# Recognition of a Bifidobacterium serine O-acetyltransferase by a minibinder

The target was serine O-acetyltransferase from Bifidobacterium, possibly a single domain of the enzyme.

Target sequence: MQRKMCSEIGFNVFGKGLIIWHGQRIITNGEARVGDYCSISSGVVIGHGNGGAPHIGNNVEMTINSTIIGDVSIADNVRIGANALVVKDIIEPNTTWGGVPAKKISDHGTVENPVVA

The site centered on a target strand, Gly17 through Ile20. A helix bearing Phe11 and Asn12 lay on one side, and a loop containing Trp21, His22 and Gly23 on the other.

Starting minibinder, 70 residues: SEPDFVVRSLNDKPLNLDGRIAKVEKLPPPKPGLVRYRVTSGDNVDEFIGRKDKLDTMQRLFPKVNFTPQ

The two are predicted to dock like this:
């Protein structure tokens, strides 16, 4: 299983301004579409499911070990909590979702901005 | 907190590295401890800025881009 995992990490699906907080164990399906200024940390999976791959909006924060699977749409400015499993649409922008399966936990969305001088 | 690295578009386009990498330029970093690269691929021009000690991670995530040219 030498380097085939590199082919599963497709950054051709991301918009501009991609932020990698921690870059280990990230897997993204090449059919996924992800908007601008999104952030990803270690262990994030964006995967194909029945019906297709996710369509993720702008400024979505995918925190450590979160998973988004299937033909789901995720609104702008959503924060997906650590270890969350998203398998249904998230239509409300500016919200935070967590748990397995993910459910809304607050009406506050993405909060992290990188500091790169 | 500080990310391992960020990728910024210099010509306002979505990230797309499926094409041939035409050019990888190492540029002066914005501060000590960072590395900075400008990568041209097709119509895309992107800037990779990240922690120097995470260069191996950046290389693994973007295997088509040679951040350590001879």
């Amino acid at each position: 299983m030498q380097r085939k995992m590199c082919s599963e990490i497709g950054f051709n699906v991301f918009g501009k301004g991609l932020i990698i907080w921690h870059g280990q164990r990230i897997i993204t399906n090449g059919e996924a579409r992800v908007g601008d200024y999104c952030s990803i940390s270690s262990g994030v999976v964006i995967g194909h499911g029945n019906g297709g791959a996710p369509h993720i909006g702008n400024n979505v924060e995918m925190t450590i070990n979160s998973t988004i699977i299937g033909d789901v749409s995720i609104a702008d400015n959503v924060r997906i909590g650590a270890n969350a499993l998203v398998v249904k649409d998230i239509i409300e922008p500016n919200t935070t979702w967590g748990g397995v399966p993910a459910k809304k936990i607050s009406d506050h969305g993405t909060v992290e901005n990188p500091v790169v001088a | 907190s500080e990310p391992d690295f960020v990728v910024r578009s210099l010509n306002d386009k979505p990230l797309n590295l499926d094409g041939r990498i035409a050019k990888v330029e190492k540029l002066p970093p914005p501060k000590p401890g960072l590395v900075r690269y400008r990568v041209t691929s097709g119509d895309n021009v992107d800037e990779f800025i990240g922690r120097k000690d995470k260069l191996d991670t950046m290389q693994r995530l973007f295997p088509k881009v040679n951040f350590t040219p001879q």

The binder's first strand paired with the target strand through backbone hydrogen bonds from Asp4, Phe5 and Val7. The following binder loop reached target Asn12 and Phe14 through Lys16, while binder Leu61 and Phe62 lay against target Ile9 and Phe11, respectively. All structures, and all verdicts on whether binding rose, fell or held steady, came from computation rather than measurement.

## 1. Candidate V6F

V6F strengthened the modelled interaction and became the best design so far. Binder Val6, in the first strand, had rested on target Ile19. Phenylalanine kept that contact and also reached target Val115, suggesting that the larger ring covered additional nonpolar surface.

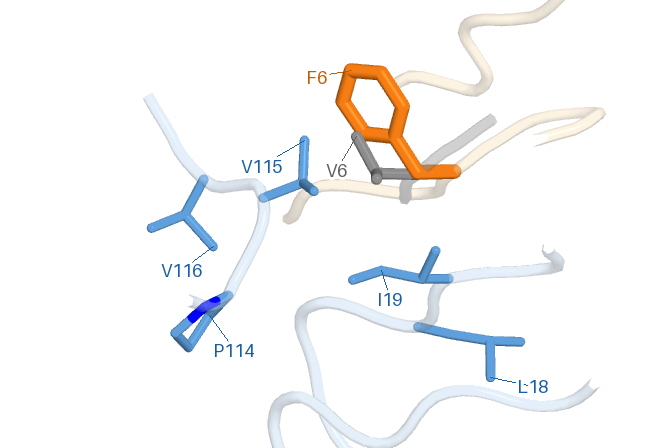
V6F beside target Leu18, Ile19, Pro114, Val115 and Val116, with the old side chain gray, the new one orange and target residues blue. Here and below, any dashes link polar atoms that lie close in one sampled model; some don't hold up in repeat predictions, and the text doesn't count them.

## 2. Candidate P14A

P14A performed about as well in silico as the best design so far and was not retained. Proline and alanine at this binder loop position both lay against target Gly15, so the contact apparently did not require proline's ring.

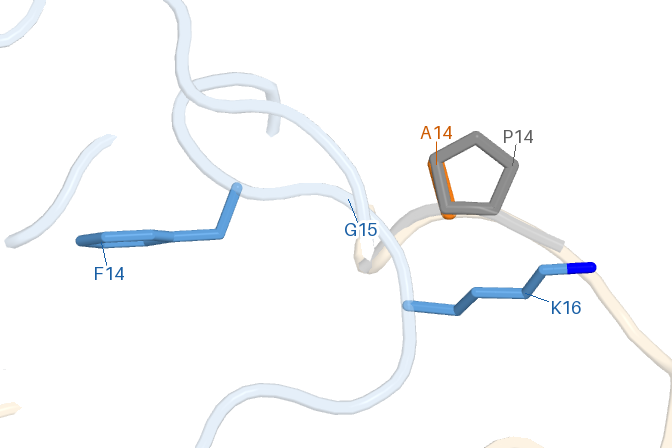
P14A with target Phe14, Gly15 and Lys16.

## 3. Candidate P3H

With P3H, the modelled interaction became much weaker. Binder Pro3, just ahead of the first strand, had nestled against target Ile19 and Trp21. Histidine kept both and added target Val115, while binder Phe62 gained target Ile20. These contacts did not explain the decline, though compact, rigid proline may have suited this nonpolar patch better than a polar ring.

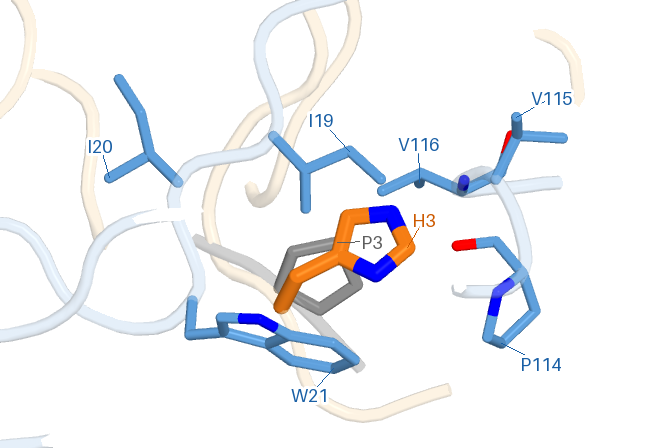
P3H with target Ile19, Ile20, Trp21 and Pro114 through Val116.

## 4. Candidate D4E+V7A

D4E+V7A underperformed in silico. In the binder's first strand, Glu4 preserved aspartate's backbone pairing with target Ile20 and Trp21, its packing on Trp21 and His22, and its hydrogen bond to the Gly23 backbone. It even added a hydrogen bond to target His22. Binder Ala7, like valine, paired with target Leu18.

The contacts thus offered no clear cause. A more flexible acid or the loss of strand-favoring valine could have been costly, but the substitutions were not separated.

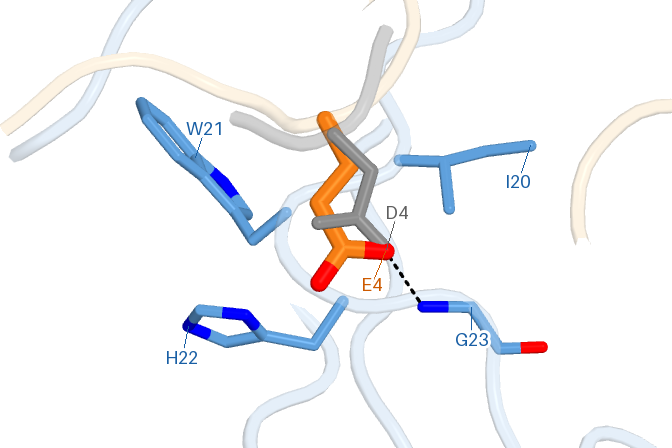
D4E with target Ile20, Trp21, His22 and Gly23.

## 5. Candidate R8F

R8F fell far short of the best design so far in silico. Binder Arg8, in the first strand, had made no persistent target contact, yet phenylalanine left the complex without a reliable predicted arrangement. Arginine's charge or solvent exposure may have mattered, but no lost contact accounted for the result.

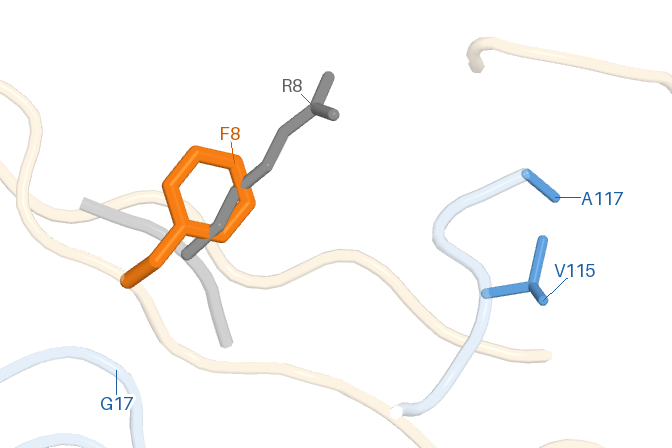
R8F with target Gly17, Val115 and Ala117.

## 6. Candidate F62L

The modelled interaction grew stronger with F62L, which was carried forward alongside V6F. In a binder loop, Phe62 had by now only grazed target Phe11 and Leu18, whereas leucine settled against Phe11. Binder Leu15 also gained packing on both target residues, although binder Pro14 left target Gly15. The smaller side chain plausibly let this hydrophobic cluster fit together more closely.

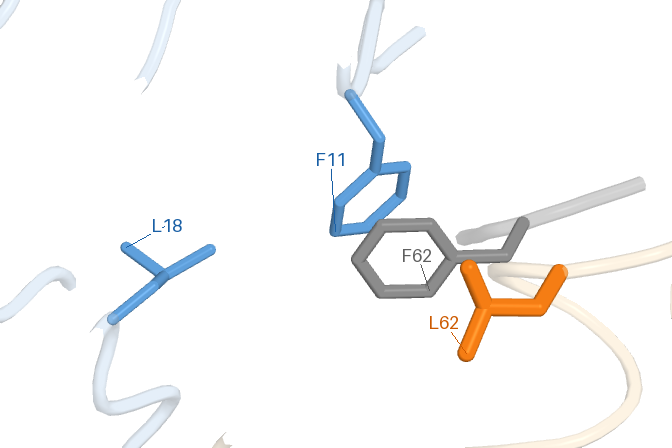
F62L with target Phe11 and Leu18.

## 7. Candidate V65I

V65I left the modelled interaction essentially unchanged and was set aside. Neither side chain at this binder loop position steadily engaged the target. Elsewhere, binder Pro14 regained target Gly15, the backbone of binder Leu17 hydrogen-bonded to target Asn12, and binder Leu15 lost target Leu18, with no evident net benefit.

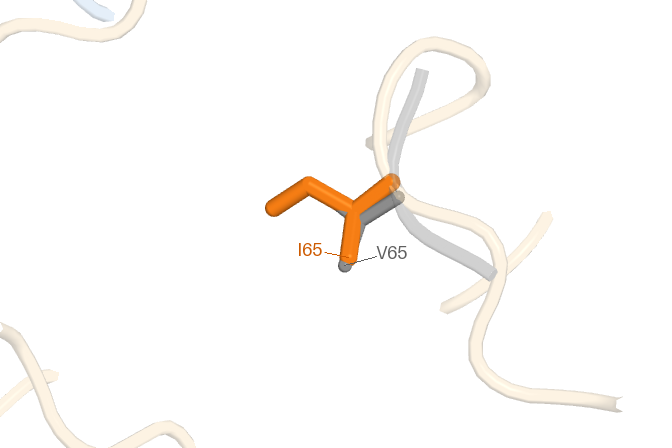
V65I, with no target residue near enough to be drawn.

## 8. Candidate S1A+P3A

In silico, S1A+P3A underperformed by a wide margin. The binder's first residue only brushed target Trp21 in either form. Binder Ala3 kept Trp21 but lost proline's contact with target Ile19, and the binder's hydrogen bonds to target Asn12 were rearranged. Together with P3H, this suggested a preference for proline, although S1A could have contributed.

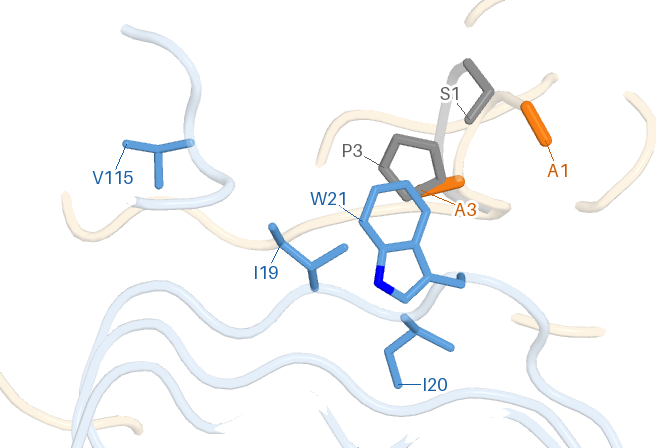
P3A and S1A with target Ile19, Ile20, Trp21 and Val115.

## 9. Candidate L15F

L15F weakened the modelled interaction. Leu15, in the binder loop after the first strand, had packed against target Phe11 and Leu18 and shared a backbone hydrogen bond with target Phe14. Phenylalanine retained only Phe11, and binder Asp18 lost its hold on target Asn12.

The bulkier ring probably displaced the loop. New contacts from binder Pro14 to target Gly15 and binder Thr57 to target Gln24 evidently did not compensate.

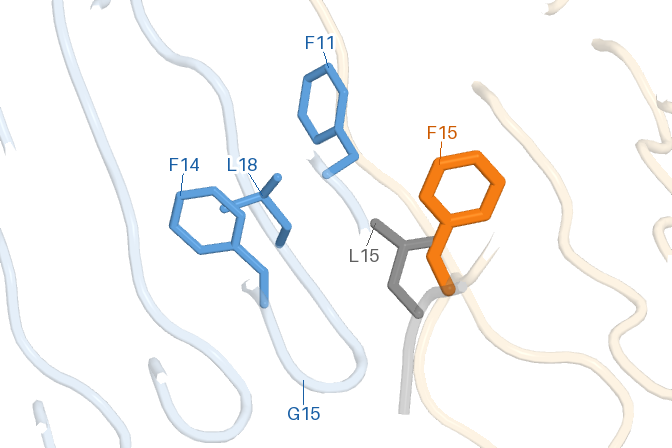
L15F with target Phe11, Phe14, Gly15 and Leu18.

## 10. Candidate D4R

A much weaker modelled interaction followed D4R, and the binder could no longer be placed with confidence. Binder Asp4 had paired with the end of the target strand, rested on target Trp21 and His22, and hydrogen-bonded to the backbone of target Gly23. A short carboxylate readily accepts a bond from a backbone amide, a role that long, positively charged arginine was unlikely to fill.

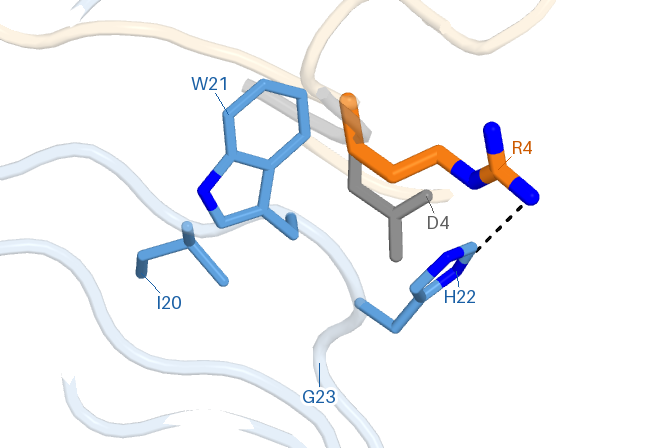
D4R with target Ile20, Trp21, His22 and Gly23.

## 11. Candidate V7D+L15Y+D18S

V7D+L15Y+D18S badly underperformed in silico and yielded no dependable pose. Binder Val7 had paired with target Leu18, binder Leu15 had packed on target Phe11 and Leu18, and binder Asp18 had hydrogen-bonded to target Asn12. A charge in the strand, a bulky ring in the cluster or a shortened polar side chain could each have been responsible.

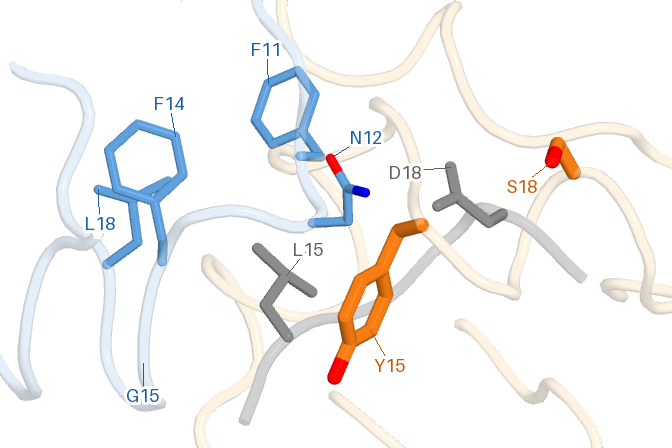
L15Y and D18S, laid onto the earlier design's pose, with target Phe11, Asn12, Phe14, Gly15 and Leu18.

## 12. Candidate E2V+D18N+P63A

Combining E2V+D18N+P63A made the modelled interaction far weaker. All were in binder loops, where position 2 still only skimmed target Trp21 and position 63 still lacked a steady partner. Binder Asn18, however, scarcely reached target Asn12, losing aspartate's hydrogen bond.

The binder shifted: its Leu17 and Leu62 left target Phe11, its Val65 met that ring instead, and its Leu61 left target Gly23. Neutralizing Asp18 was a plausible cause, but was not tested alone.

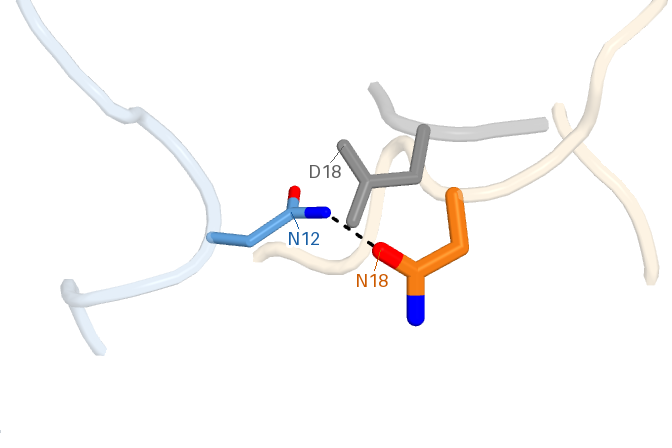
D18N with target Asn12.

## 13. Candidate K13D+L15T

K13D+L15T performed far worse in silico, with no trustworthy placement of the binder. Binder Lys13 had made only glancing contact with target Lys16, while binder Leu15 had lain against target Phe11 and Leu18. Small, polar threonine might have underfilled that space, but the charge reversal in the same loop could equally have mattered.

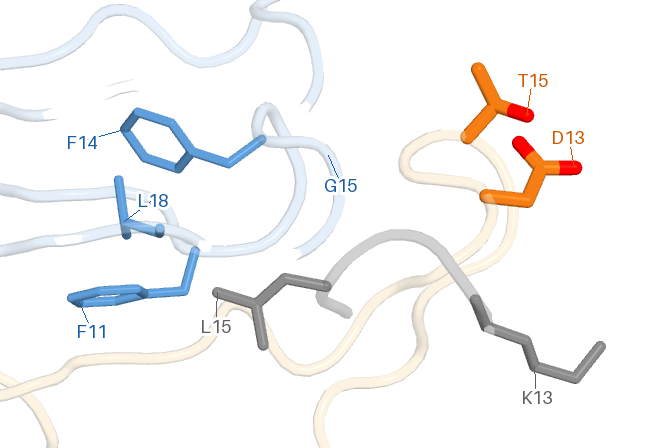
L15T and K13D, laid onto the earlier design's pose, with target Phe11, Phe14, Gly15 and Leu18.

## 14. Candidate K13Y

K13Y sharply weakened the modelled interaction. Tyrosine, like the binder's lysine, hardly met target Lys16, so the contacts gave no explanation. Position 13 was evidently sensitive in its own right, a further reason not to blame the preceding result on L15T alone.

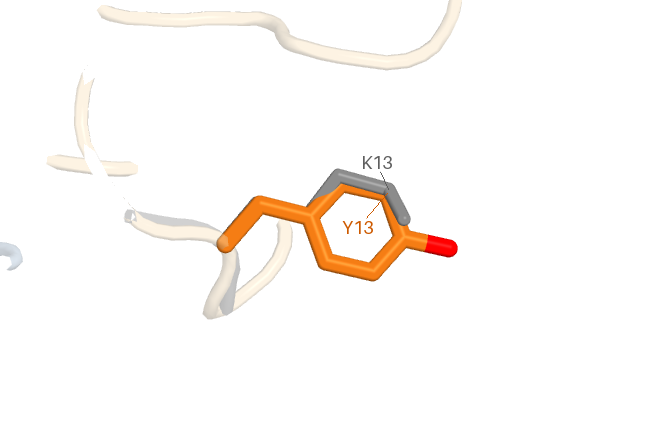
K13Y, with no target residue near enough to be drawn.

## 15. Candidate E2D+D46V

E2D+D46V outperformed the best design so far in silico, and both substitutions were kept. Binder position 2 remained at the fringe of target Trp21, and position 46, in the binder's fourth strand, made no lasting target contact before or after.

Elsewhere, binder Phe6 gained target Tyr37 and Pro114, and binder Arg8 also met Tyr37, while binder Leu15 lost target Phe11, Phe14 and Leu18. The benefit was presumably indirect, perhaps reflecting valine's preference for strands, but neither substitution could be credited alone.

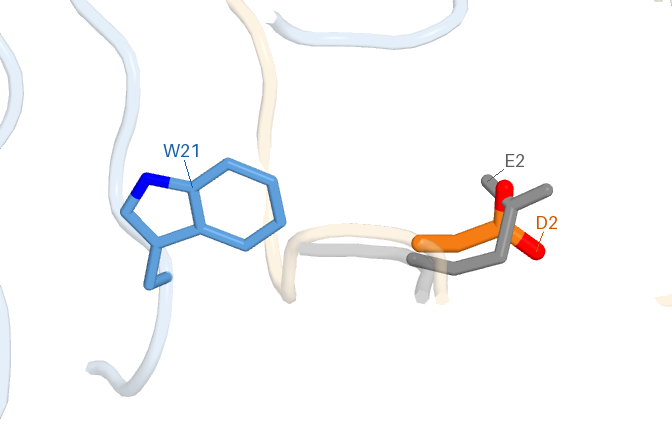
E2D with target Trp21.

## 16. Candidate F6V+L34Y+L61N

F6V+L34Y+L61N gave a stronger modelled interaction and was adopted. In the binder helix, Leu61 had packed on target Ser7 and Ile9. Asparagine kept Ile9, formed a backbone hydrogen bond with it, and hydrogen-bonded to the backbone of target Gly23, so a small amide seemed to suit these exposed backbone groups. Position 34, in the binder's third strand, had no steady target contact in either form.

Restoring binder Val6 gave up packing on target Ile19, Tyr37, Pro114 and Val116, leaving a light touch on Leu18. Binder Val7 and Phe48 gained target Phe11, and binder Leu15 regained target Leu18, while binder Asp4, Phe5 and Asp12 shed some packing. Phe6 was therefore dispensable in this combination, though no substitution's contribution was isolated.

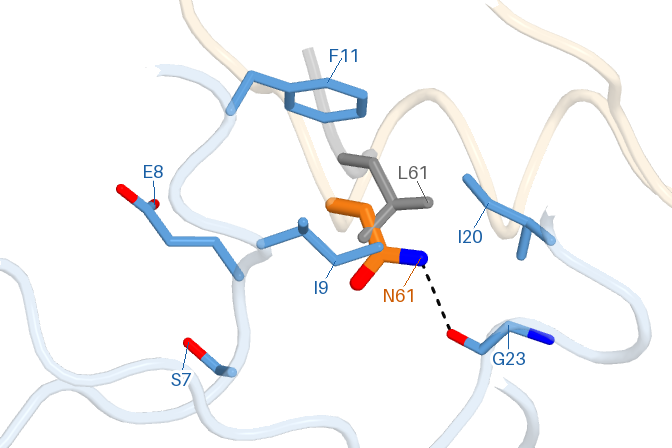
L61N with target Ser7, Glu8, Ile9, Phe11, Ile20 and Gly23.

## What the predictions favored

Candidate 16 was the best design overall. It carried E2D+L34Y+D46V+L61N+F62L, had a confidently predicted interface, and far outperformed the starting design in silico.

Final sequence: SDPDFVVRSLNDKPLNLDGRIAKVEKLPPPKPGYVRYRVTSGDNVVEFIGRKDKLDTMQRNLPKVNFTPQ

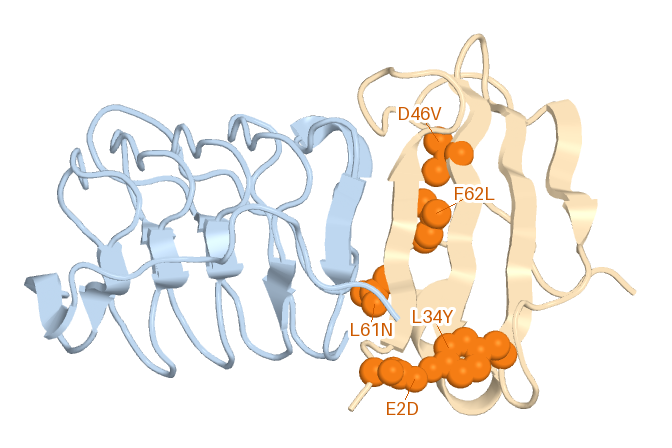
The whole final complex, with the target pale blue, the binder pale orange and side chains that differ from the start as orange spheres.

The predictions favored a binder strand pairing with target Leu18, Ile20 and Trp21, with proline at binder position 3 against target Ile19 and Trp21, and aspartate at position 4 reaching the target's Gly23 backbone. Target Phe11 and Leu18 drew a hydrophobic cluster of binder Val7, Leu15, Leu17, Phe48 and Leu62, with leucine preferred over phenylalanine at 15 and 62.

Around this core, the favored design offered binder Asp12 as a salt-bridge partner for target Lys16, binder Asp18 as a hydrogen-bond partner for target Asn12, and binder Asn61 for the backbone of target Ile9 and Gly23. Binder positions 14 and 65 tolerated the modest changes tried, while the choice at 6 depended on context. The predictions argued against histidine at binder position 3, arginine at 4, and aromatic replacements for Arg8 or Lys13, even though those last residues had shown little contact with the target when they were changed.